# Fitting a minibinder to an Aliidongia thioesterase

A flat patch of beta strands offers a binder little to grip. On this thioesterase from Aliidongia, the site mixes greasy side chains and glycines with charged residues and a basic loop. A 76-residue helical minibinder has to cover the nonpolar surface without leaving polar groups stranded. All structures and binding effects here are calculated, and none has been measured.

Target sequence: MTEKLAVITPHPSAFNEAVGLRLVDWIEGRATVELDVTGDHLNRSGYVHGGVLMTLIDVACGYAGTWSPTAEGARLCVTLDLTTSFVAPACGGRLTTVATVTGGGRKIYFARAEVRDEAGQLLAMGQGSFRYR

Starting binder: SPLTPVEEIRAIVEEYYAAALKQPESDRQREIVEDNEFILEYISKVIAKENNGEEVTAEERDNVGRLLRRARRLAQ

Co-folded model of the target and the binder:
């Protein structure tokens, strides 16, 4: 049985706060991150910047592999490799990114994530590898 | 007979691993050794699947490629 989201909401990094990312669901092997799009996230054409979509994928994948039932078990990671495919544009609203661990072991894990809008439309997807510190 | 693609990748990473073991000990050297050990373990499991006639998934092949890229960057 998959464990429930820990009560502890980790303090977001300064970068996550600056972008506006929120961890909204976090269990072993899976994380959900939300973003309410503002003008600061848009490119000159009025679409969500591809870098923002990549950031959502990267952050969610990082959370997905670092869940712990205890603060003492909390782990940090760094991204080794991330590949992103951009499927459809977005220009506003709430973006939801769900990431899952797909494999790996004690030192390196693999994860994938999908970014969707409020209607459930796939906007971007990615996968990568992550190293535990 | 010739090596399979995954076996060729293992041979490459084995050379990186051997080179890393010859470097002076440091935090960086230990990181390279640890990562190459994990990478070789993962690749060997994929090879074992191939040898047993089991299908290697597209995801597993992608992961082997990612790990080779990691090993190459560590060797630079």
């Amino acid at each position: 049985m998959t464990e429930k989201l820990a009560v502890i909401t980790p303090h977001p990094s300064a970068f996550n706060e600056a972008v506006g990312l929120r961890l909204v669901d976090w269990i072993e092997g899976r994380a959900t991150v939300e973003l309410d799009v503002t003008g600061d996230h848009l490119n000159r054409s009025g679409y969500v910047h591809g870098g923002v979509l990549m950031t959502l994928i990267d952050v969610a994948c990082g959370y997905a592999g670092t869940w712990s039932p205890t603060a003492e078990g909390a782990r940090l990671c760094v991204t080794l490799d991330l590949t992103t495919s951009f499927v459809a544009p977005a220009c506003g609203g709430r973006l939801t990114t769900v990431a899952t661990v797909t494999g790996g072991g004690r030192k390196i894990y693999f994860a994938r994530a999908e970014v969707r809008d409020e209607a459930g439309q796939l906007l971007a997807m990615g996968q990568g590898s992550f190293r535990y510190r | 007979s010739p090596l399979t693609p995954v076996e060729e990748i293992r041979a490459i990473v084995e050379e990186y691993y051997a080179a890393a073991l010859k470097q002076p000990e440091s935090d960086r050297q230990r990181e390279i050794v640890e990562d190459n050990e994990f990478i070789l373990e993962y690749i060997s499991k994929v090879i074992a699947k191939e040898n047993n006639g089991e299908e290697v998934t597209a995801e597993e092949r992608d992961n082997v490629g990612r790990l080779l890229r990691r090993a190459r960057r560590l060797a630079q």

Binder helices 2 and 3 face the site. Every residue numbered 80 or above belongs to the target, and every lower number to the binder. Each round mutates the template, meaning the best design so far, and is compared with it.

## Round 1: E7Q/G65Q

E7 in helix 1 and G65 in helix 3 make no lasting contact with the target. Can glutamines there matter?

Result: Predicted affinity increases, and both mutations enter the template. Neither glutamine engages the target, so contacts do not explain the gain. Replacing glycine may steady helix 3, but the mutations are not tested separately.

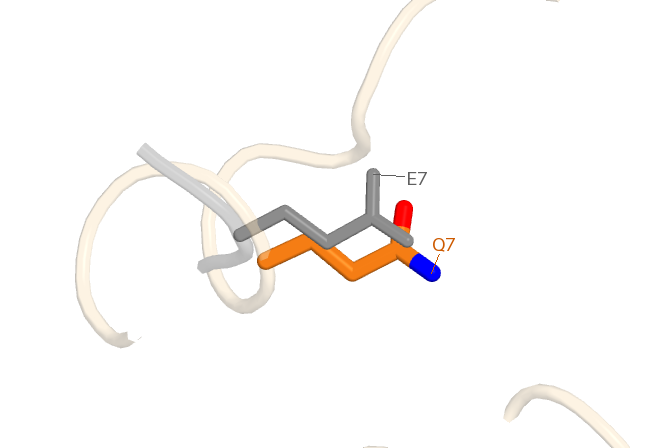
E7Q, with the old side chain gray and the new one orange; target residues, blue in close-ups, are too distant to appear. In every panel, a dashed line is a polar contact in that particular model; the text counts only contacts that most of the models share.

## Round 2: N63Y

N63 in helix 3 rests against target F110. What does an aromatic ring do here?

Result: Computed binding goes down sharply, and no reliable pose emerges. Tyrosine may be too bulky for the space beside F110.

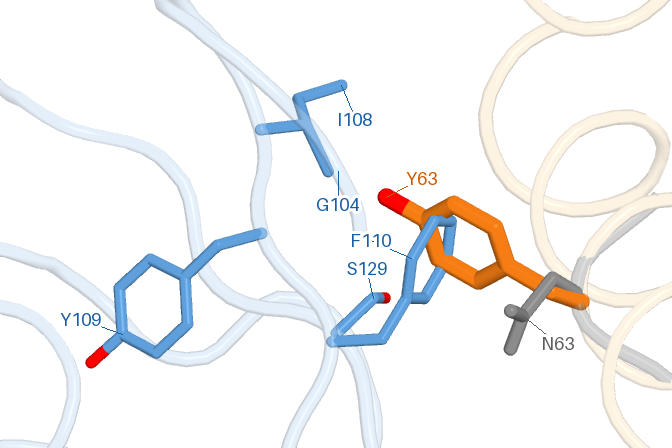
N63Y laid onto the template's pose, near target G104, I108, Y109, F110 and S129.

## Round 3: E31Y/N63Y

E31 in helix 2 forms a salt bridge with target R131, while N63 touches F110. How do tyrosines at both positions fare?

Result: Predicted binding is far weaker, with no trustworthy placement. N63Y does this alone, so little can be learned about E31Y.

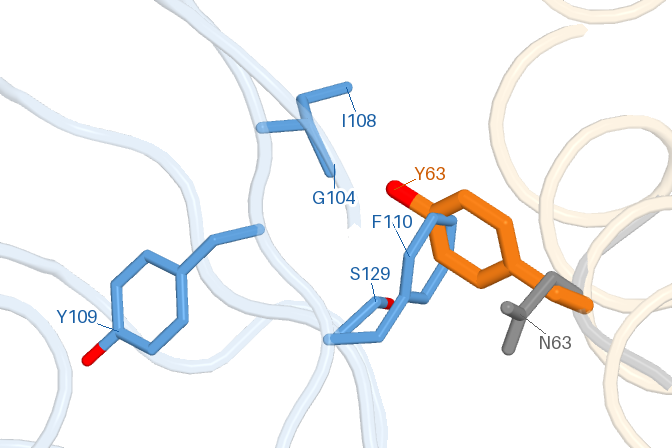
N63Y in the double mutant, laid onto the template's pose near target I108 and F110.

## Round 4: V46I

V46 in helix 2 has no persistent target contact. Does a slightly larger side chain make a difference?

Result: Predicted affinity is about the same, and the template keeps valine. I46 also stays clear of the target. A salt bridge appears between E34 and R131 without evident benefit.

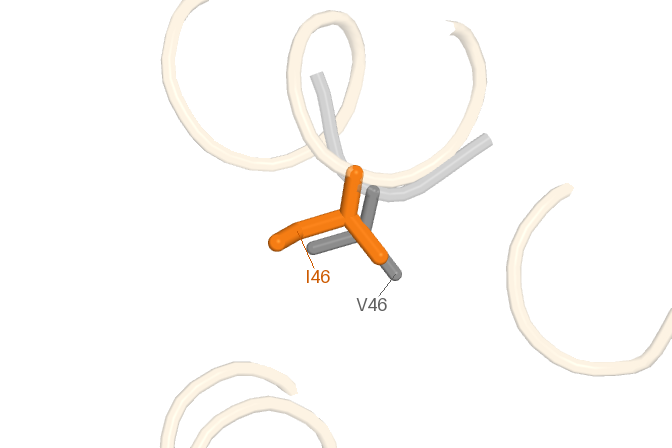
V46I, with no target residue close enough to draw.

## Round 5: F38L/Y42F

In helix 2, F38 lies against target G104, G105, K107 and I108, and Y42 meets F110. What follows from trimming both?

Result: Computed binding drops steeply, and the binder cannot be placed with confidence. Leucine may fit the loop poorly, or the tyrosine hydroxyl may matter; the pair leaves this open.

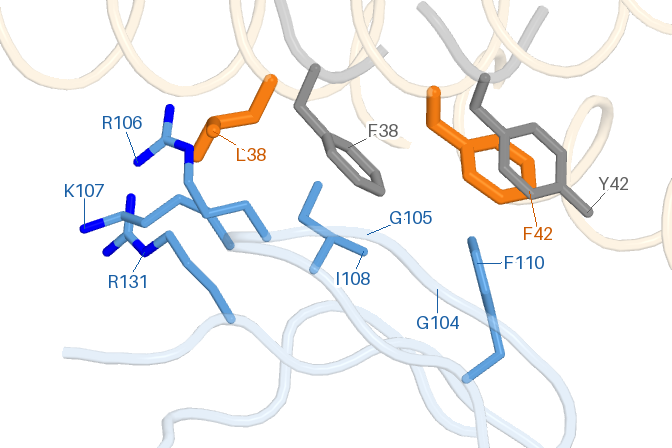
F38L/Y42F near target G104 through I108, F110 and R131.

## Round 6: E59S

E59 in helix 3 touches target T102 and pairs with R112. What happens with a short, neutral serine?

Result: Computed binding holds level, and the template stays. S59 loses both interactions, while E34 gains a salt bridge to R131. The pairing with R112 seems dispensable.

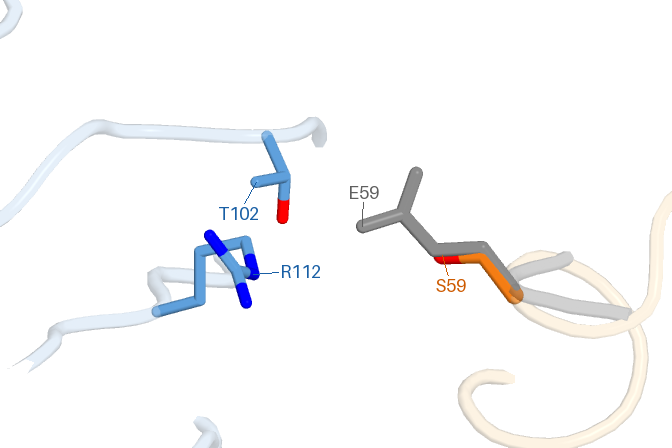
E59S beside target T102 and R112.

## Round 7: E59T/L67S

E59 contacts target T102 and R112, and L67 in helix 3 nestles against I108 and F110. How do hydroxyl side chains compare?

Result: Predicted affinity decreases. T59 still meets T102, but S67 only grazes F110. F38 shifts from G104 and G105 toward R106. Since position 59 tolerates serine, losing leucine's hydrophobic cover is the likelier cause.

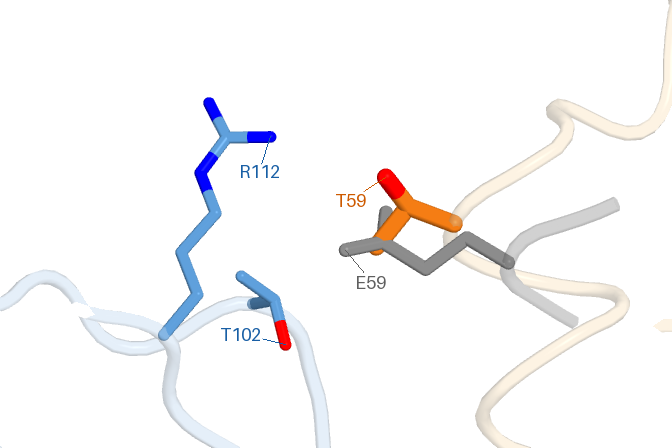
E59T beside target T102 and R112.

## Round 8: F38M/R70I

F38 covers the target loop. R70 in helix 3 leans on L80, close to the like charge of R131. Do methionine and isoleucine suit these spots?

Result: Predicted binding is much weaker. Without a dependable pose, neither mutation can be singled out as the cause.

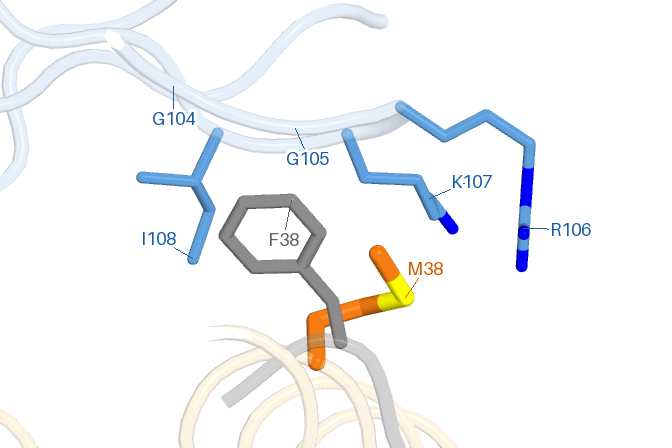
F38M near target G104, G105, R106, K107 and I108.

## Round 9: F38D/R61L

F38 lies along the target loop, whereas R61 in helix 3 has no regular partner on the target. What do an aspartate and a leucine bring?

Result: Computed binding goes up, and both mutations join the template. D38 accepts hydrogen bonds from the backbone of R106, K107 and I108. A carboxylate suits such a cluster of NH groups, especially in a basic loop, which probably explains the gain. I39 now reaches I108 and Y42 reaches G104, though R73 loses its hydrogen bond to L80's backbone. L61 stays off the target.

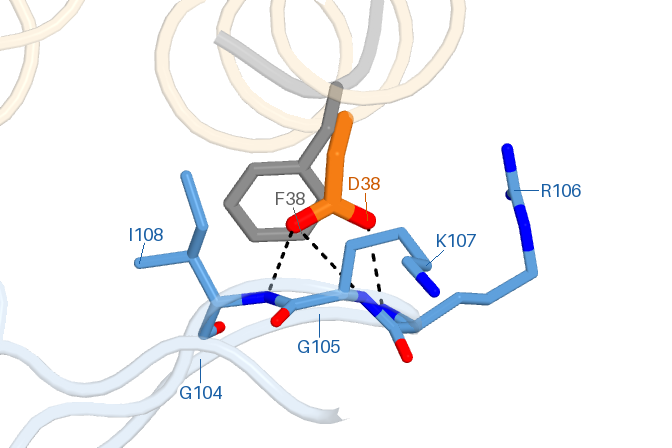
F38D at the target segment G104 through I108.

## Round 10: E59W/D62V

In helix 3, E59 now touches only target T102, and D62 brushes Q127. What is the effect of making both hydrophobic?

Result: Predicted affinity decreases greatly. W59 spreads over T102, R112 and Q127, while V62 makes no lasting contact. R66 stops pressing against D81, and R69 loses its salt bridge there. The bulky ring may dislodge helix 3, although valine could contribute.

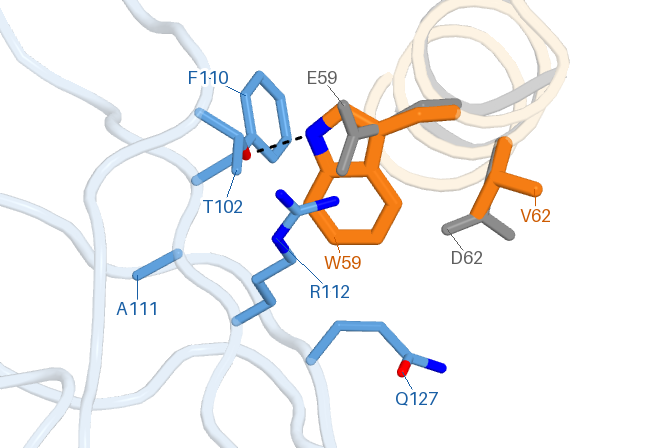
E59W/D62V near target T102, F110, A111, R112 and Q127.

## Round 11: N63Y

N63 still sits against target F110. How does tyrosine fare now that the template carries D38?

Result: Computed binding falls a long way. The binder adopts another pose, with Y63 off the target, again suggesting too little room for the ring.

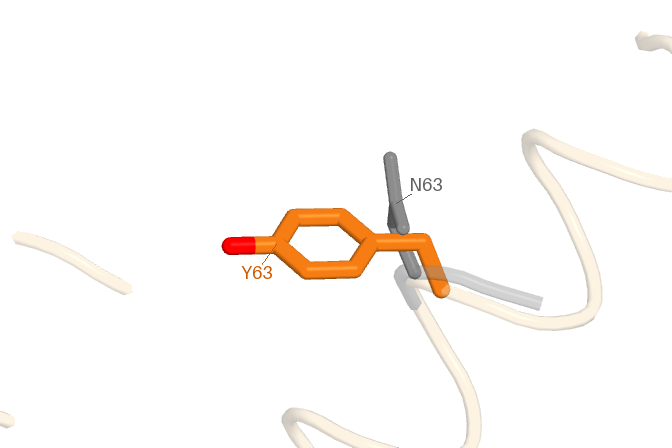
N63Y, with the template laid onto the new pose and no target residue nearby.

## Round 12: D38F

D38 hydrogen-bonds to the target backbone from R106 to I108. What happens if phenylalanine returns while L61 remains?

Result: Predicted binding is weaker. The ring regains its earlier contacts but cannot make those hydrogen bonds, and the I39–I108 and Y42–G104 contacts vanish. This isolates position 38 and supports crediting aspartate in round 9.

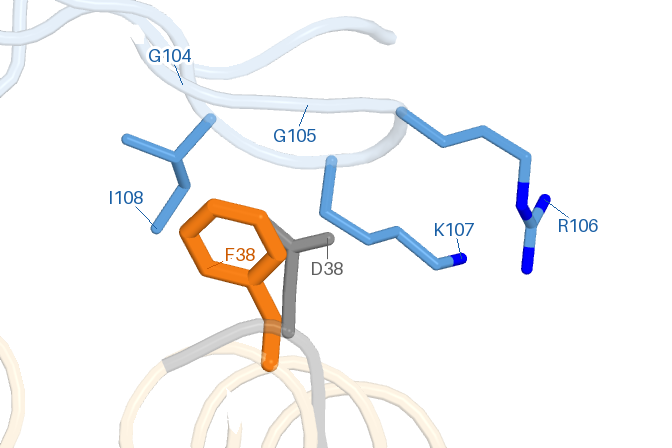
D38F at the target segment G104 through I108.

## Round 13: D38Q

D38 offers the target loop a short, charged hydrogen-bond acceptor. Can a longer, neutral one substitute?

Result: Predicted affinity decreases sharply. The pose changes, and Q38 has no stable target contact. Polarity alone seems insufficient: aspartate's charge, length or both probably matter.

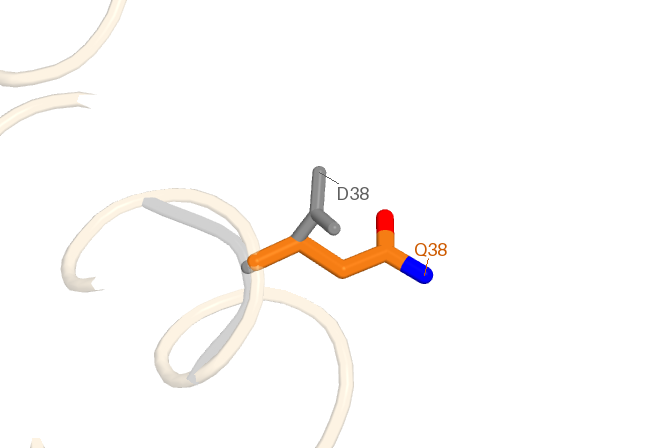
D38Q, with the template laid onto the new pose and no target residue nearby.

## Round 14: N63R/R66H

N63 touches target F110. R66 in helix 3 lies across the strands, pairing with D81 and hydrogen-bonding to T83 and Q127's backbone. What if arginine moves to 63 and histidine takes 66?

Result: Computed binding goes far down, leaving no credible pose. Arginine may crowd position 63, and histidine may not span the strands; their effects cannot be separated.

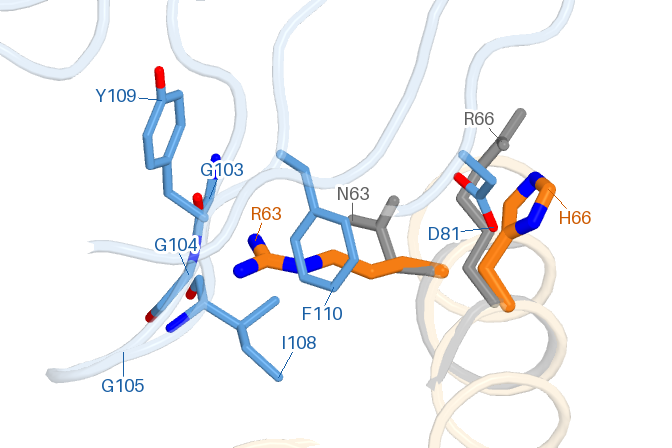
N63R/R66H laid onto the template's pose, near target D81, G104, I108 and F110.

## Round 15: Y42S/D62T

Y42 covers target G104 and F110, while D62 skims Q127. How do serine and threonine perform?

Result: Predicted binding is far weaker. The binder settles differently, and neither new residue holds on to the target. Losing the ring over F110 is the more plausible cause, though it is not isolated.

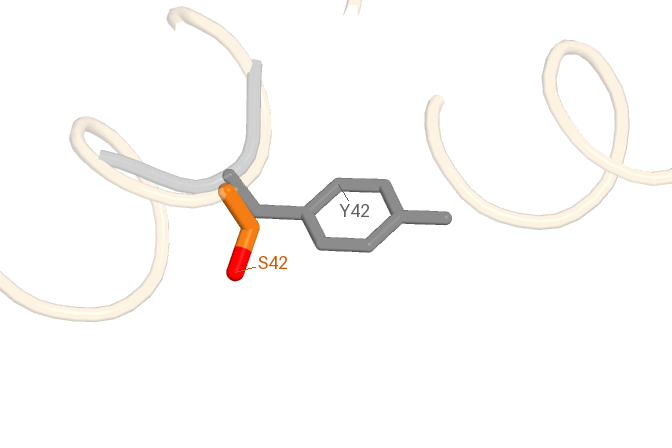
Y42S, with the template laid onto the new pose and no target residue nearby.

## Round 16: R70Y

R70 touches target L80 and sits near the positive R131. What does a neutral aromatic residue do here?

Result: Predicted affinity increases, and Y70 enters the template. The ring contacts both L80 and I108, probably burying more nonpolar surface while relieving charge repulsion. The gain comes even though E31 lets go of R131 and R66 loses its hydrogen bond to Q127's backbone.

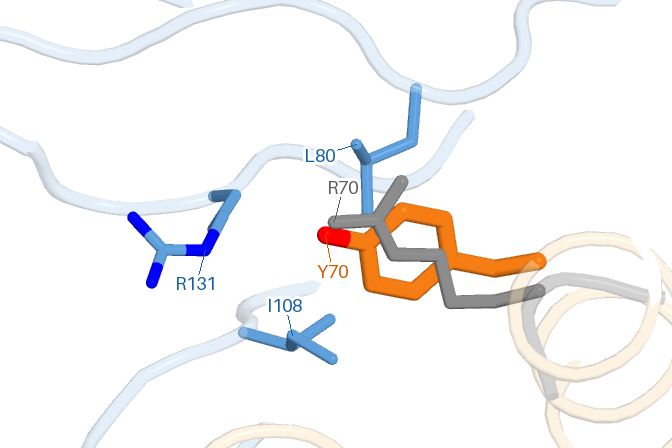
R70Y among target L80, I108 and R131.

## Round 17: R69Q

R69 in helix 3 forms a salt bridge with target D81. Does removing its charge matter?

Result: Computed binding is essentially unchanged, so R69 stays. Q69 leaves the target, while E41 gains a salt bridge to R106. That may compensate, or R66 may be partner enough for D81.

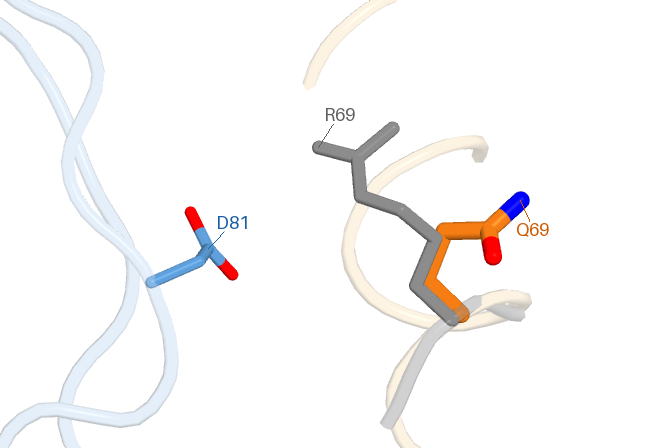
R69Q beside target D81.

## Round 18: R66Y

R66 lies over target Q127 and G128, pairs with D81 and hydrogen-bonds to T83. How does tyrosine compare?

Result: Predicted affinity holds about steady, and the template keeps arginine. Y66 preserves the T83 hydrogen bond, adds one to Q127's backbone and extends to F110 and S129. R73 now pairs with D81, and D62 hydrogen-bonds to Q127. These additions may offset the lost salt bridge.

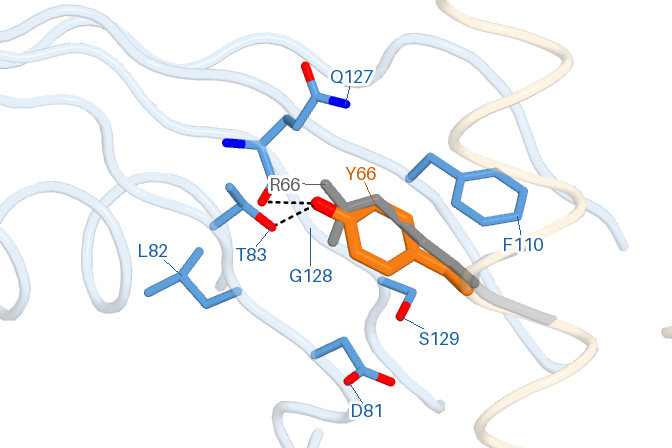
R66Y near target D81, T83, F110, Q127, G128 and S129.

## Round 19: D62L/Y70W

D62 lightly touches target Q127, and Y70 spans L80 and I108. What do larger hydrophobic residues achieve?

Result: Computed binding goes down. L62 makes no sustained contact, W70 trades I108 for R131, and R66 loses its hydrogen bond to T83. Tryptophan may fit less well than tyrosine, though D62L could share the blame.

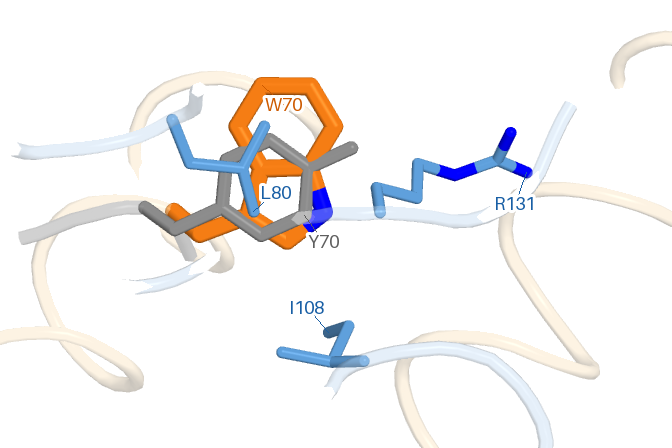
Y70W among target L80, I108 and R131.

## What this target wants

The best design is the round 16 template, carrying E7Q/F38D/R61L/G65Q/R70Y. Its predicted binding is far stronger than the starting binder's, and its interface is modelled with confidence.

Final binder: SPLTPVQEIRAIVEEYYAAALKQPESDRQREIVEDNEDILEYISKVIAKENNGEEVTAEELDNVQRLLRYARRLAQ

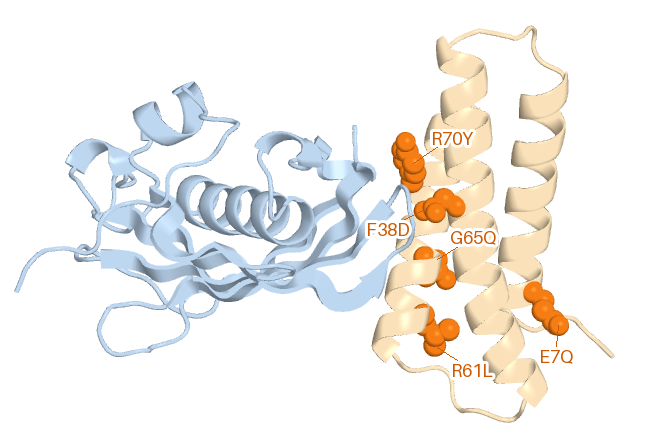
The final complex, with the target pale blue, the binder pale orange and mutated side chains as orange spheres.

The predictions favor aspartate at binder position 38, facing the backbone of target R106 through I108. They also favor nonpolar cover for L80, I108 and F110, supplied by I39, Y42, L67 and Y70. Tyrosine at 70 has direct support, while the case for Y42 and L67 rests on paired mutations.

At 66, either arginine or tyrosine can span the strands and hydrogen-bond to T83. The salt bridges from 59 and 69 appear individually optional. E34 and D35 pair with target K107 and R131 but are untested.

The predictions argue against tyrosine in place of the compact N63, glutamine at 38, and arginine at 70 beside R131. With less certainty, they also discourage serine at 42 or 67 and tryptophan at 59 or 70.